The starting design was an 85-residue helical minibinder, modelled with its first and fifth helices and part of its fourth against a bacterial Activator of Hsp90 ATPase homologue 1/2-like C-terminal domain-containing protein.

Target: MSGGKTNVELKSDREVIVTRDFAAPARLVWEAMSKPEYVRRWYGLKILDCTVCEIDHRVGGKWRFVLRAPDGSEHAFSGEYREIDAQRRVVYTENYEPLGPGHEIVVTATFEERDGYTRLTSHLLYKSQADRDGHLQSGMEAGANESHDRLAELLATLT

Starting binder: DEKIRKQQAWIMEKLSDPEKLERALKQLPEEQREKVRKFIEELLASGLSNEERGERLVQFLINEQGKIDPDEPPLVIKIVLALYQ

Computed backbone of the complex, before any changes:
């Protein structure tokens, strides 16, 4: 069922473009990415334990997700919404808290609907090439693909 | 706790597949690969449950993490991500 493929393109030394098509209208993809009760069901690798999923979905609102790994370590991600154009576009910041300040990623996600499918395009802007390279080396492509597969599975239950 | 034990058992279940074992080992620093391979192979040959094997593997990897470059990403996470590829 979740047979789609996530594409990762290195647009520049500080930019990555992540694209995935979902068999769902933009309204549902948007909703699944905006509400914590949905996000906790698809965000991250399935084996990780989501212990925190908080979203204040408004400009200036903050979000925070914590995933617990098999060694007991907690991997906290957090950020702030900068732009919200419902069902079309959202801009937010993302921090991996263990890295500390100075490594913020700006994510611009766009939703383009055609014929019952939605193309989710995520533009990731890093502060440096070193940050981009480190994110790629951490396995972000495999993580994004697994998360998107889980999102596709969730969306199938909603349509 | 029980969720951690299940996560650890899952790792060992997946590593019993030779293709997945090789994929996971390739993600580790080259100098660590044979040491980790031997430890995993000993666990797989033991009479231990996958929960017991997983607990020992994770502890072994935590100990090994302290012996390498502190900037090296967590070995446990590298293995987990490789098992999803």
């Amino acid at each position: 069922m979740s047979g789609g493929k996530t594409n990762v393109e290195l647009k520049s030394d500080r930019e990555v473009i992540v694209t995935r098509d979902f068999a769902a209208p933009a309204r549902l993809v948007w909703e699944a990415m905006s509400k914590p009760e949905y996000v906790r069901r698809w965000y991250g690798l399935k084996i990780l334990d989501c212990t925190v999923c908080e979203i204040d979905h408004r400009v200036g609102g903050k979000w925070r997700f914590v995933l617990r790994a098999p060694d007991g370590s907690e991997h906290a991600f957090s950020g702030e919404y900068r732009e919200i154009d419902a069902q079309r576009r959202v801009v937010y910041t993302e921090n991996y808290e263990p890295l500390g300040p100075g490594h913020e990623i700006v994510v611009t996600a766009t939703f383009e609907e055609r014929d019952g499918y939605t193309r989710l395009t995520s533009h990731l802007l890093y502060k440096s090439q070193a940050d981009r390279d480190g994110h790629l080396q951490s396995g972000m492509e495999a993580g994004a693909n697994e998360s998107h597969d889980r999102l596709a599975e969730l969306l199938a239950t909603l349509t | 706790d029980e969720k951690i034990r299940k996560q650890q058992a899952w790792i060992m279940e997946k590593l019993s597949d030779p293709e997945k074992l090789e994929r996971a080992l390739k993600q580790l620093p080259e100098e660590q690969r044979e040491k980790v391979r031997k430890f995993i192979e000993e666990l797989l040959a033991s009479g231990l449950s996958n929960e017991e094997r997983g607990e020992r593997l994770v502890q072994f990897l935590i100990n090994e993490q302290g012996k390498i470059d502190p900037d090296e990403p967590p070995l446990v996470i590298k293995i987990v991500l490789a098992l999803y590829q």

Binder helix 1 lay along target Ile47, Asp49, Arg68 and Pro70. Helix 4 met the target's Pro70–Asp71 loop, and helix 5 reached from that loop to target His75, Leu45, Ile47 and Glu146. All structures and outcomes were computed, and none was measured in a laboratory. Each round made replacements in the baseline, the best binder up to that point.

Round 1 examined Gln7→Leu/Trp10→Leu/Pro74→Met/Lys78→Trp. Predicted binding was greatly diminished, and no reliable pose emerged. Gln7 had hydrogen-bonded to the backbone of target Ile47 and Arg68, and Trp10 had rested against that isoleucine. Disturbing these contacts may have mattered, but no replacement could be singled out.

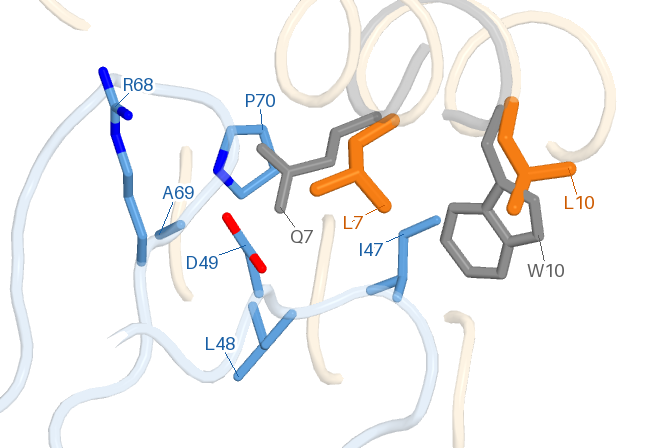
Gln7→Leu/Trp10→Leu overlaid on the baseline pose, with old side chains gray, new ones orange, and target residues, including Ile47, Arg68 and Pro70, blue. Here and below, any dashes link polar atoms that lie close in one sampled model; the text goes by what most predictions agree on, which may be fewer bonds.

Taken together, Lys3→Ile/Gln8→Pro/Trp10→Lys/Tyr84→Phe in round 2 appeared to disfavor modelled binding strongly. The binder could not be placed with confidence. Isoleucine could not keep Lys3's salt bridge to target Asp49, and proline may have distorted helix 1, among other possible causes.

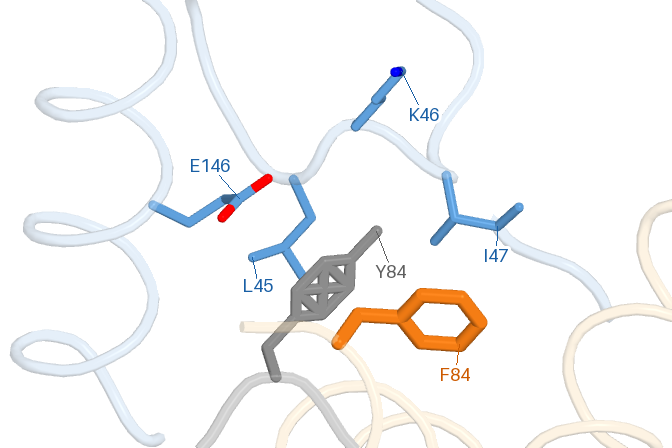
Tyr84→Phe overlaid on the baseline pose, near target Leu45, Ile47 and Glu146.

With Gln7→Glu/Ile77→Met in round 3, the predicted interaction was badly undermined, leaving the pose uncertain. Ile77 had lain against target His75. At position 7, glutamate could not donate hydrogen bonds as glutamine had, and it brought negative charge toward target Asp49, a plausible liability.

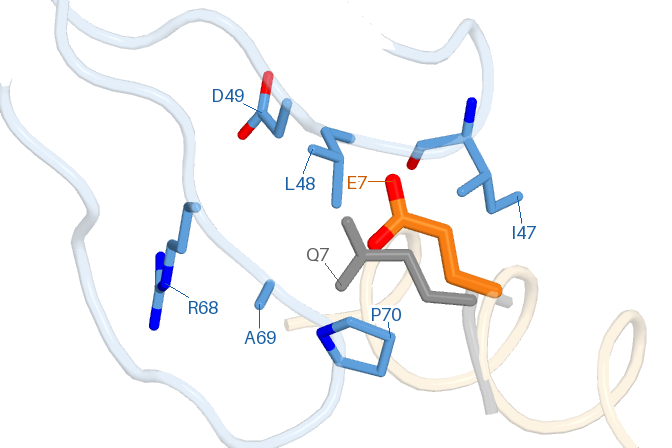
Gln7→Glu overlaid on the baseline pose, near target Ile47, Asp49 and Arg68.

The change in round 4 was Asp1→Gln, and the binder's predicted hold was looser. No dependable pose remained. Asp1 had formed a salt bridge with target Arg68, so this result with a neutral amide suggested that the charge was useful.

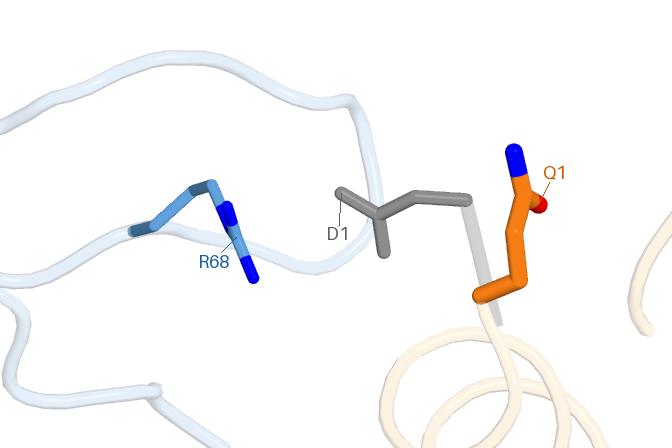
Asp1→Gln beside target Arg68.

Round 5 considered Gln7→Met/Val80→Leu, which improved predicted binding. Met7 gave up glutamine's backbone hydrogen bonds and nestled against target Ile47, Ala69 and Pro70. Leu80 kept valine's contact with that proline, while binder Val76 lost target Asp71. Better coverage of a nonpolar patch may have outweighed the losses. The pair entered the baseline.

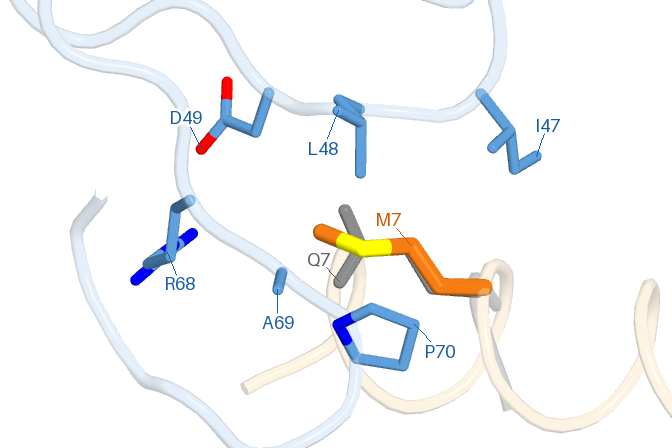
Gln7→Met among target Ile47, Ala69 and Pro70.

Round 6 examined Ile77→Gln/Gln85→Arg. Computed binding fell sharply, with no trustworthy pose. Ile77 had contacted target His75, whereas Gln85 had only grazed target Ala142. Making a packing residue polar was a possible cause, though inseparable from the added charge.

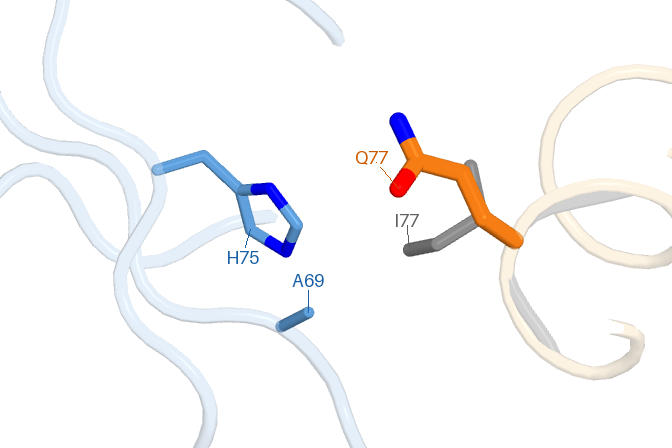
Ile77→Gln overlaid on the baseline pose, near target Ala69 and His75.

As a pair, Gln8→Asp/Val58→Leu in round 7 appeared to disfavor predicted binding heavily, and the placement became uncertain. Gln8 had hydrogen-bonded to the backbone of target Pro70, and Val58 had touched target Asp71. Aspartate may have lost that bond while adding like charge near the acidic loop.

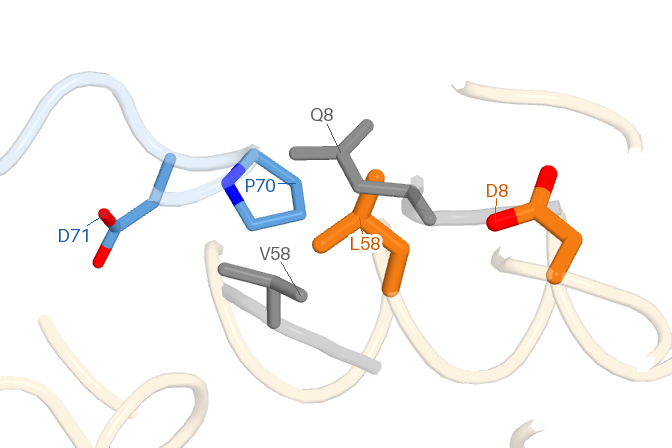
Gln8→Asp/Val58→Leu around target Pro70 and Asp71.

Owing to Lys3→Arg/Lys6→Glu in round 8, the modelled interaction was reinforced. Arg3 stayed against target Asp49 but traded lysine's salt bridge for a hydrogen bond to the backbone of target Ile47, perhaps through its longer reach. Position 6 made no lasting target contact either way, though an indirect contribution remained possible. Both replacements were kept.

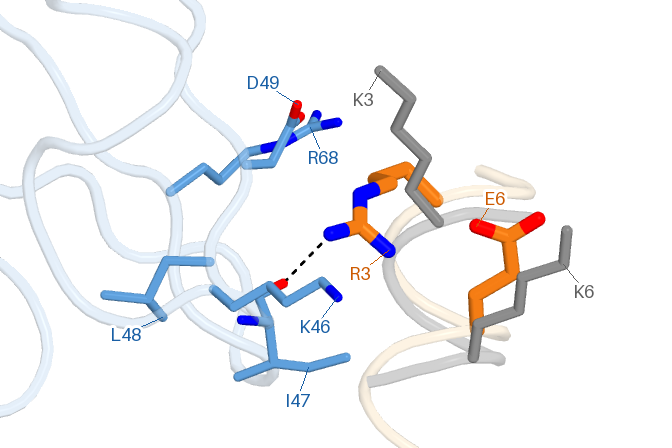
Lys3→Arg/Lys6→Glu with target Lys46, Ile47 and Asp49.

In round 9 the change was Gln8→His/Tyr84→Trp, and the expected hold was far looser. Tyr84 had fitted against target Leu45, Lys46, Ile47 and Glu146, and both original residues had hydrogen-bonded to target backbone. The new rings may have been unable to match that geometry, but there was no reliable pose to inspect.

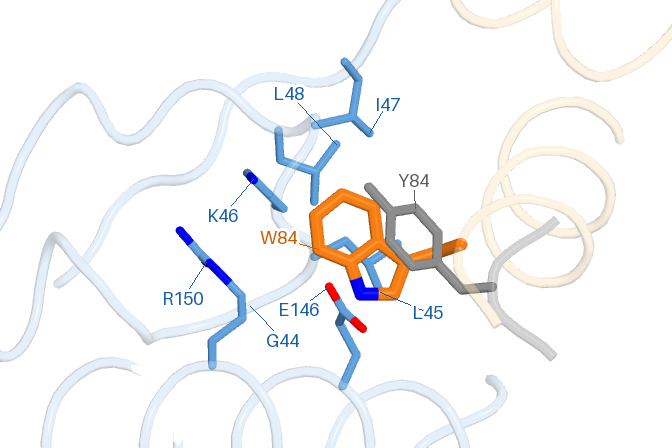
Tyr84→Trp overlaid on the baseline pose, near target Leu45, Ile47, Glu146 and Arg150.

Round 10 considered Val58→Gly/Leu81→Ile, which greatly worsened predicted binding. Val58 had covered target Pro70 and Asp71, but glycine merely brushed the aspartate, and binder Ile11 and Val76 lost the proline. Ile81 kept leucine's partners and added target Ala142. This and gains elsewhere apparently could not offset poorer packing around the loop.

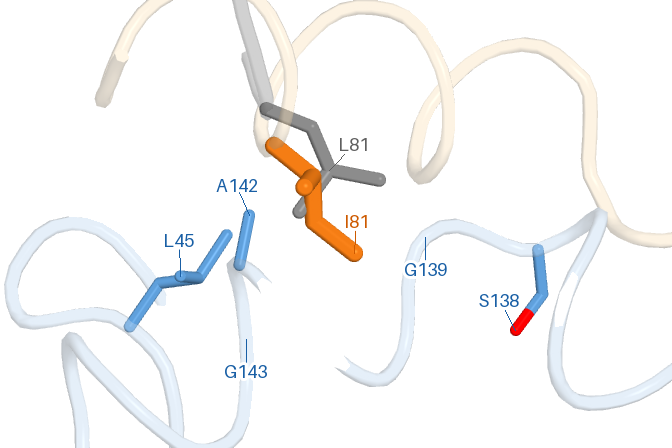
Leu81→Ile near target Leu45, Gly139 and Ala142.

Round 11 examined Ile11→Val/Tyr84→Asp, and modelled binding was severely diminished. The shorter Val11 scarcely reached target Pro70. Asp84 lost tyrosine's contacts with target Leu45 and Ile47 and sat close to target Glu146, where like charges probably repelled.

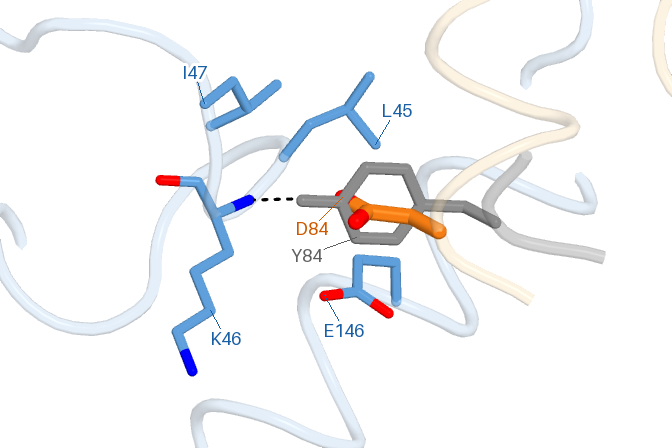
Tyr84→Asp near target Leu45, Ile47 and Glu146.

Taken as a set, the binder replacements Met7→Gln/Pro70→Tyr/Ile77→Phe/Leu80→Ser in round 12 appeared to disfavor computed binding strongly. No convincing pose was found. The binder's own Pro70 had made no stable target contact, but Met7 and Leu80 had both leaned on the target's Pro70, which polar side chains may have covered poorly.

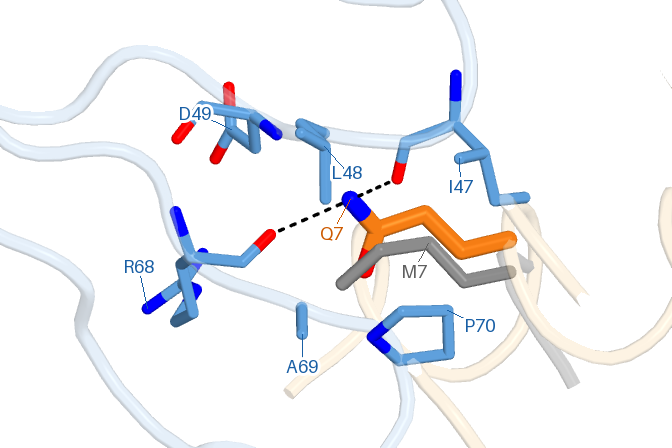
Met7→Gln near target Ile47, Arg68 and Pro70.

With Val58→Asn/Tyr84→Leu in round 13, the predicted interaction was deeply undermined and the pose unresolved. Asparagine put a polar group where valine had met target Pro70, and leucine lacked tyrosine's ring and hydroxyl. Either could have been responsible.

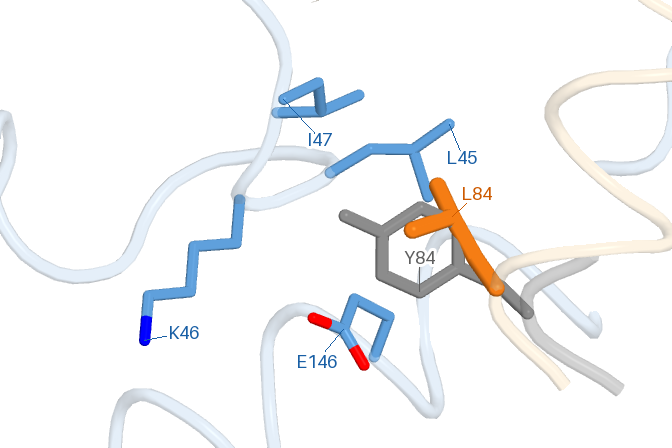
Tyr84→Leu overlaid on the baseline pose, near target Leu45, Ile47 and Glu146.

The change in round 14 was Leu81→Val, and the predicted hold was tighter. Valine kept contact with target Gly139 but gave up target Leu45, while binder Val76 regained target Asp71. A smaller side chain may have let helix 5 settle, although the contacts did not clearly explain the gain. Val81 was carried forward.

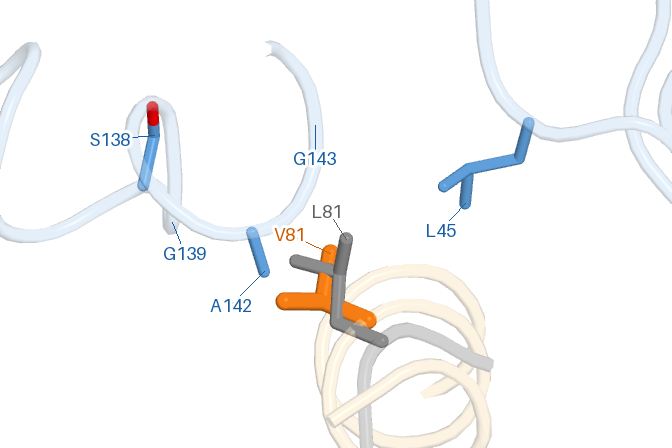
Leu81→Val near target Leu45, Gly139 and Ala142.

Round 15 considered Glu72→Thr/Tyr84→Lys, which made expected binding much worse and left no credible pose. Glu72 had lacked a consistent target partner, so suspicion fell on the loss of Tyr84's packing and hydrogen bond. Offering a positive charge to target Glu146 was apparently no substitute.

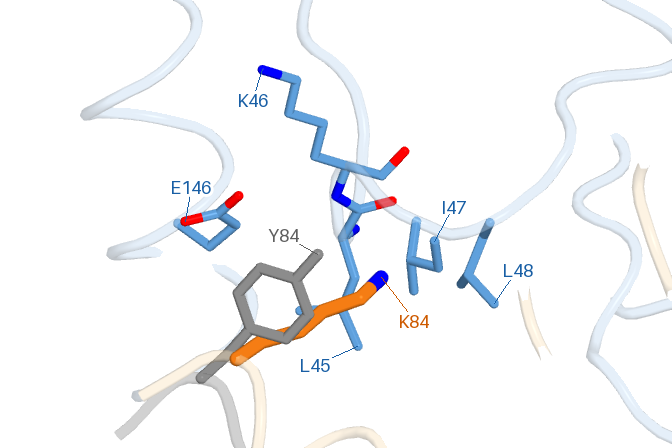
Tyr84→Lys overlaid on the baseline pose, near target Lys46, Ile47 and Glu146.

Round 16 examined Gln59→Ala/Gly66→Lys/Ile77→Met/Ala82→Gly. Predicted binding was enhanced. Of these positions only 77 steadily touched the target, where flexible methionine kept target His75 and also reached target Leu48. Binder Pro74 gained target His75, and binder Leu80 gained target Ile47. Met7 was present this time, whereas Met77 had been paired with Glu7 in round 3, which may explain the contrast. Met77 was never isolated, and all four replacements joined the baseline.

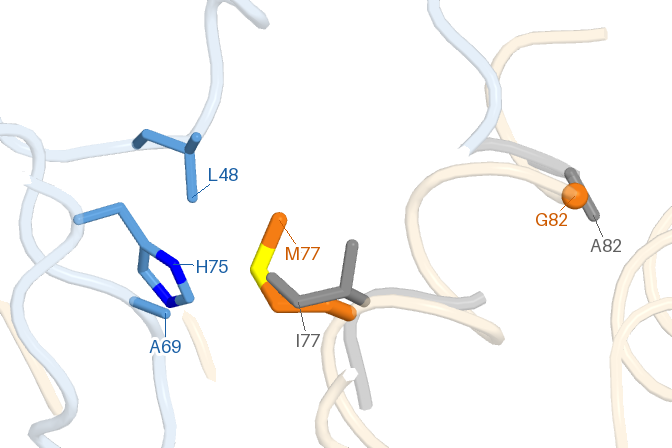
Ile77→Met/Ala82→Gly with target Leu48, Ala69 and His75.

Taken together, Arg3→Gln/Tyr84→Phe in round 17 appeared to disfavor modelled binding strongly. Gln3 still touched target Asp49, and Phe84 retained the ring's packing, but both lost their hydrogen bonds to the backbone of target Ile47. Binder Pro74 also slipped off target His75. The result suggested that those bonds mattered, without showing which mattered more.

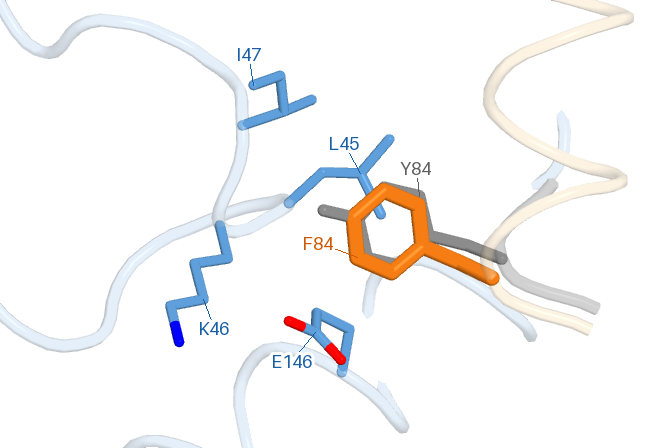
Tyr84→Phe among target Leu45, Lys46, Ile47 and Glu146.

Owing to Met7→Gln alone in round 18, the predicted interaction was undermined. Glutamine restored the hydrogen bonds to the backbone of target Ile47 and Arg68 but lost the packing against target Ala69. Those bonds perhaps did not repay the cost of taking an amide out of water, and Met7 stayed.

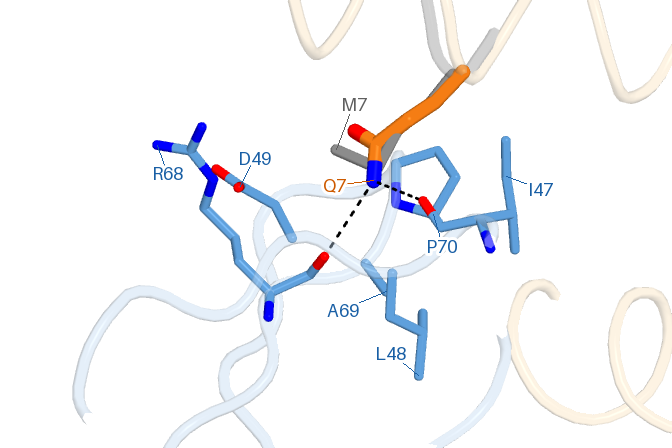
Met7→Gln among target Ile47, Arg68, Ala69 and Pro70.

The best design was the baseline from round 16, with a confidently modelled interface and far better predicted binding than the start. It carried Lys3→Arg/Lys6→Glu/Gln7→Met/Gln59→Ala/Gly66→Lys/Ile77→Met/Val80→Leu/Leu81→Val/Ala82→Gly.

Final binder: DERIREMQAWIMEKLSDPEKLERALKQLPEEQREKVRKFIEELLASGLSNEERGERLVAFLINEQKKIDPDEPPLVMKILVGLYQ

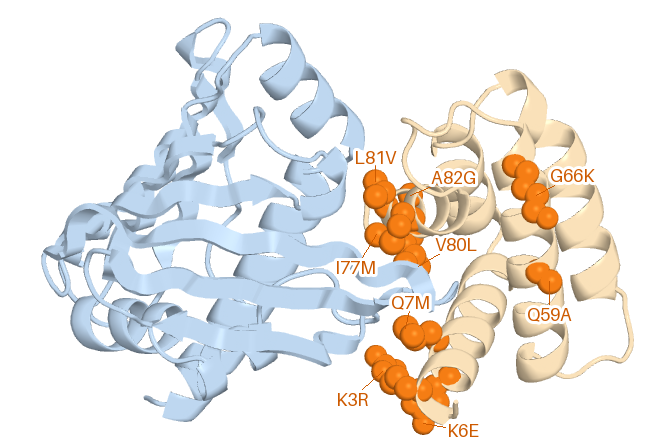
The final complex, with the target pale blue, the binder pale orange, and side chains that differ from the start as orange spheres.

Overall, the predictions favored nonpolar cover over target Ile47, Ala69 and Pro70, supplied by binder Met7, Trp10, Ile11, Val58, Val76 and Leu80, with Met77 extending it to target Leu48 and His75. Around that patch they favored well-placed polar groups: binder Asp1 paired with target Arg68, binder Arg3 and Tyr84 bonded to the backbone of target Ile47, and binder Gln8 bonded to that of target Pro70. Single replacements supported aspartate over glutamine at binder position 1, methionine over glutamine at 7, and valine over leucine at 81. The remaining advice came from combined replacements and was less certain: keep tyrosine's ring and hydroxyl at 84 and glutamine at 8, avoid shrinking the binder residues around target Pro70 or making them polar, and keep new acidic side chains away from target Asp71 and Glu146.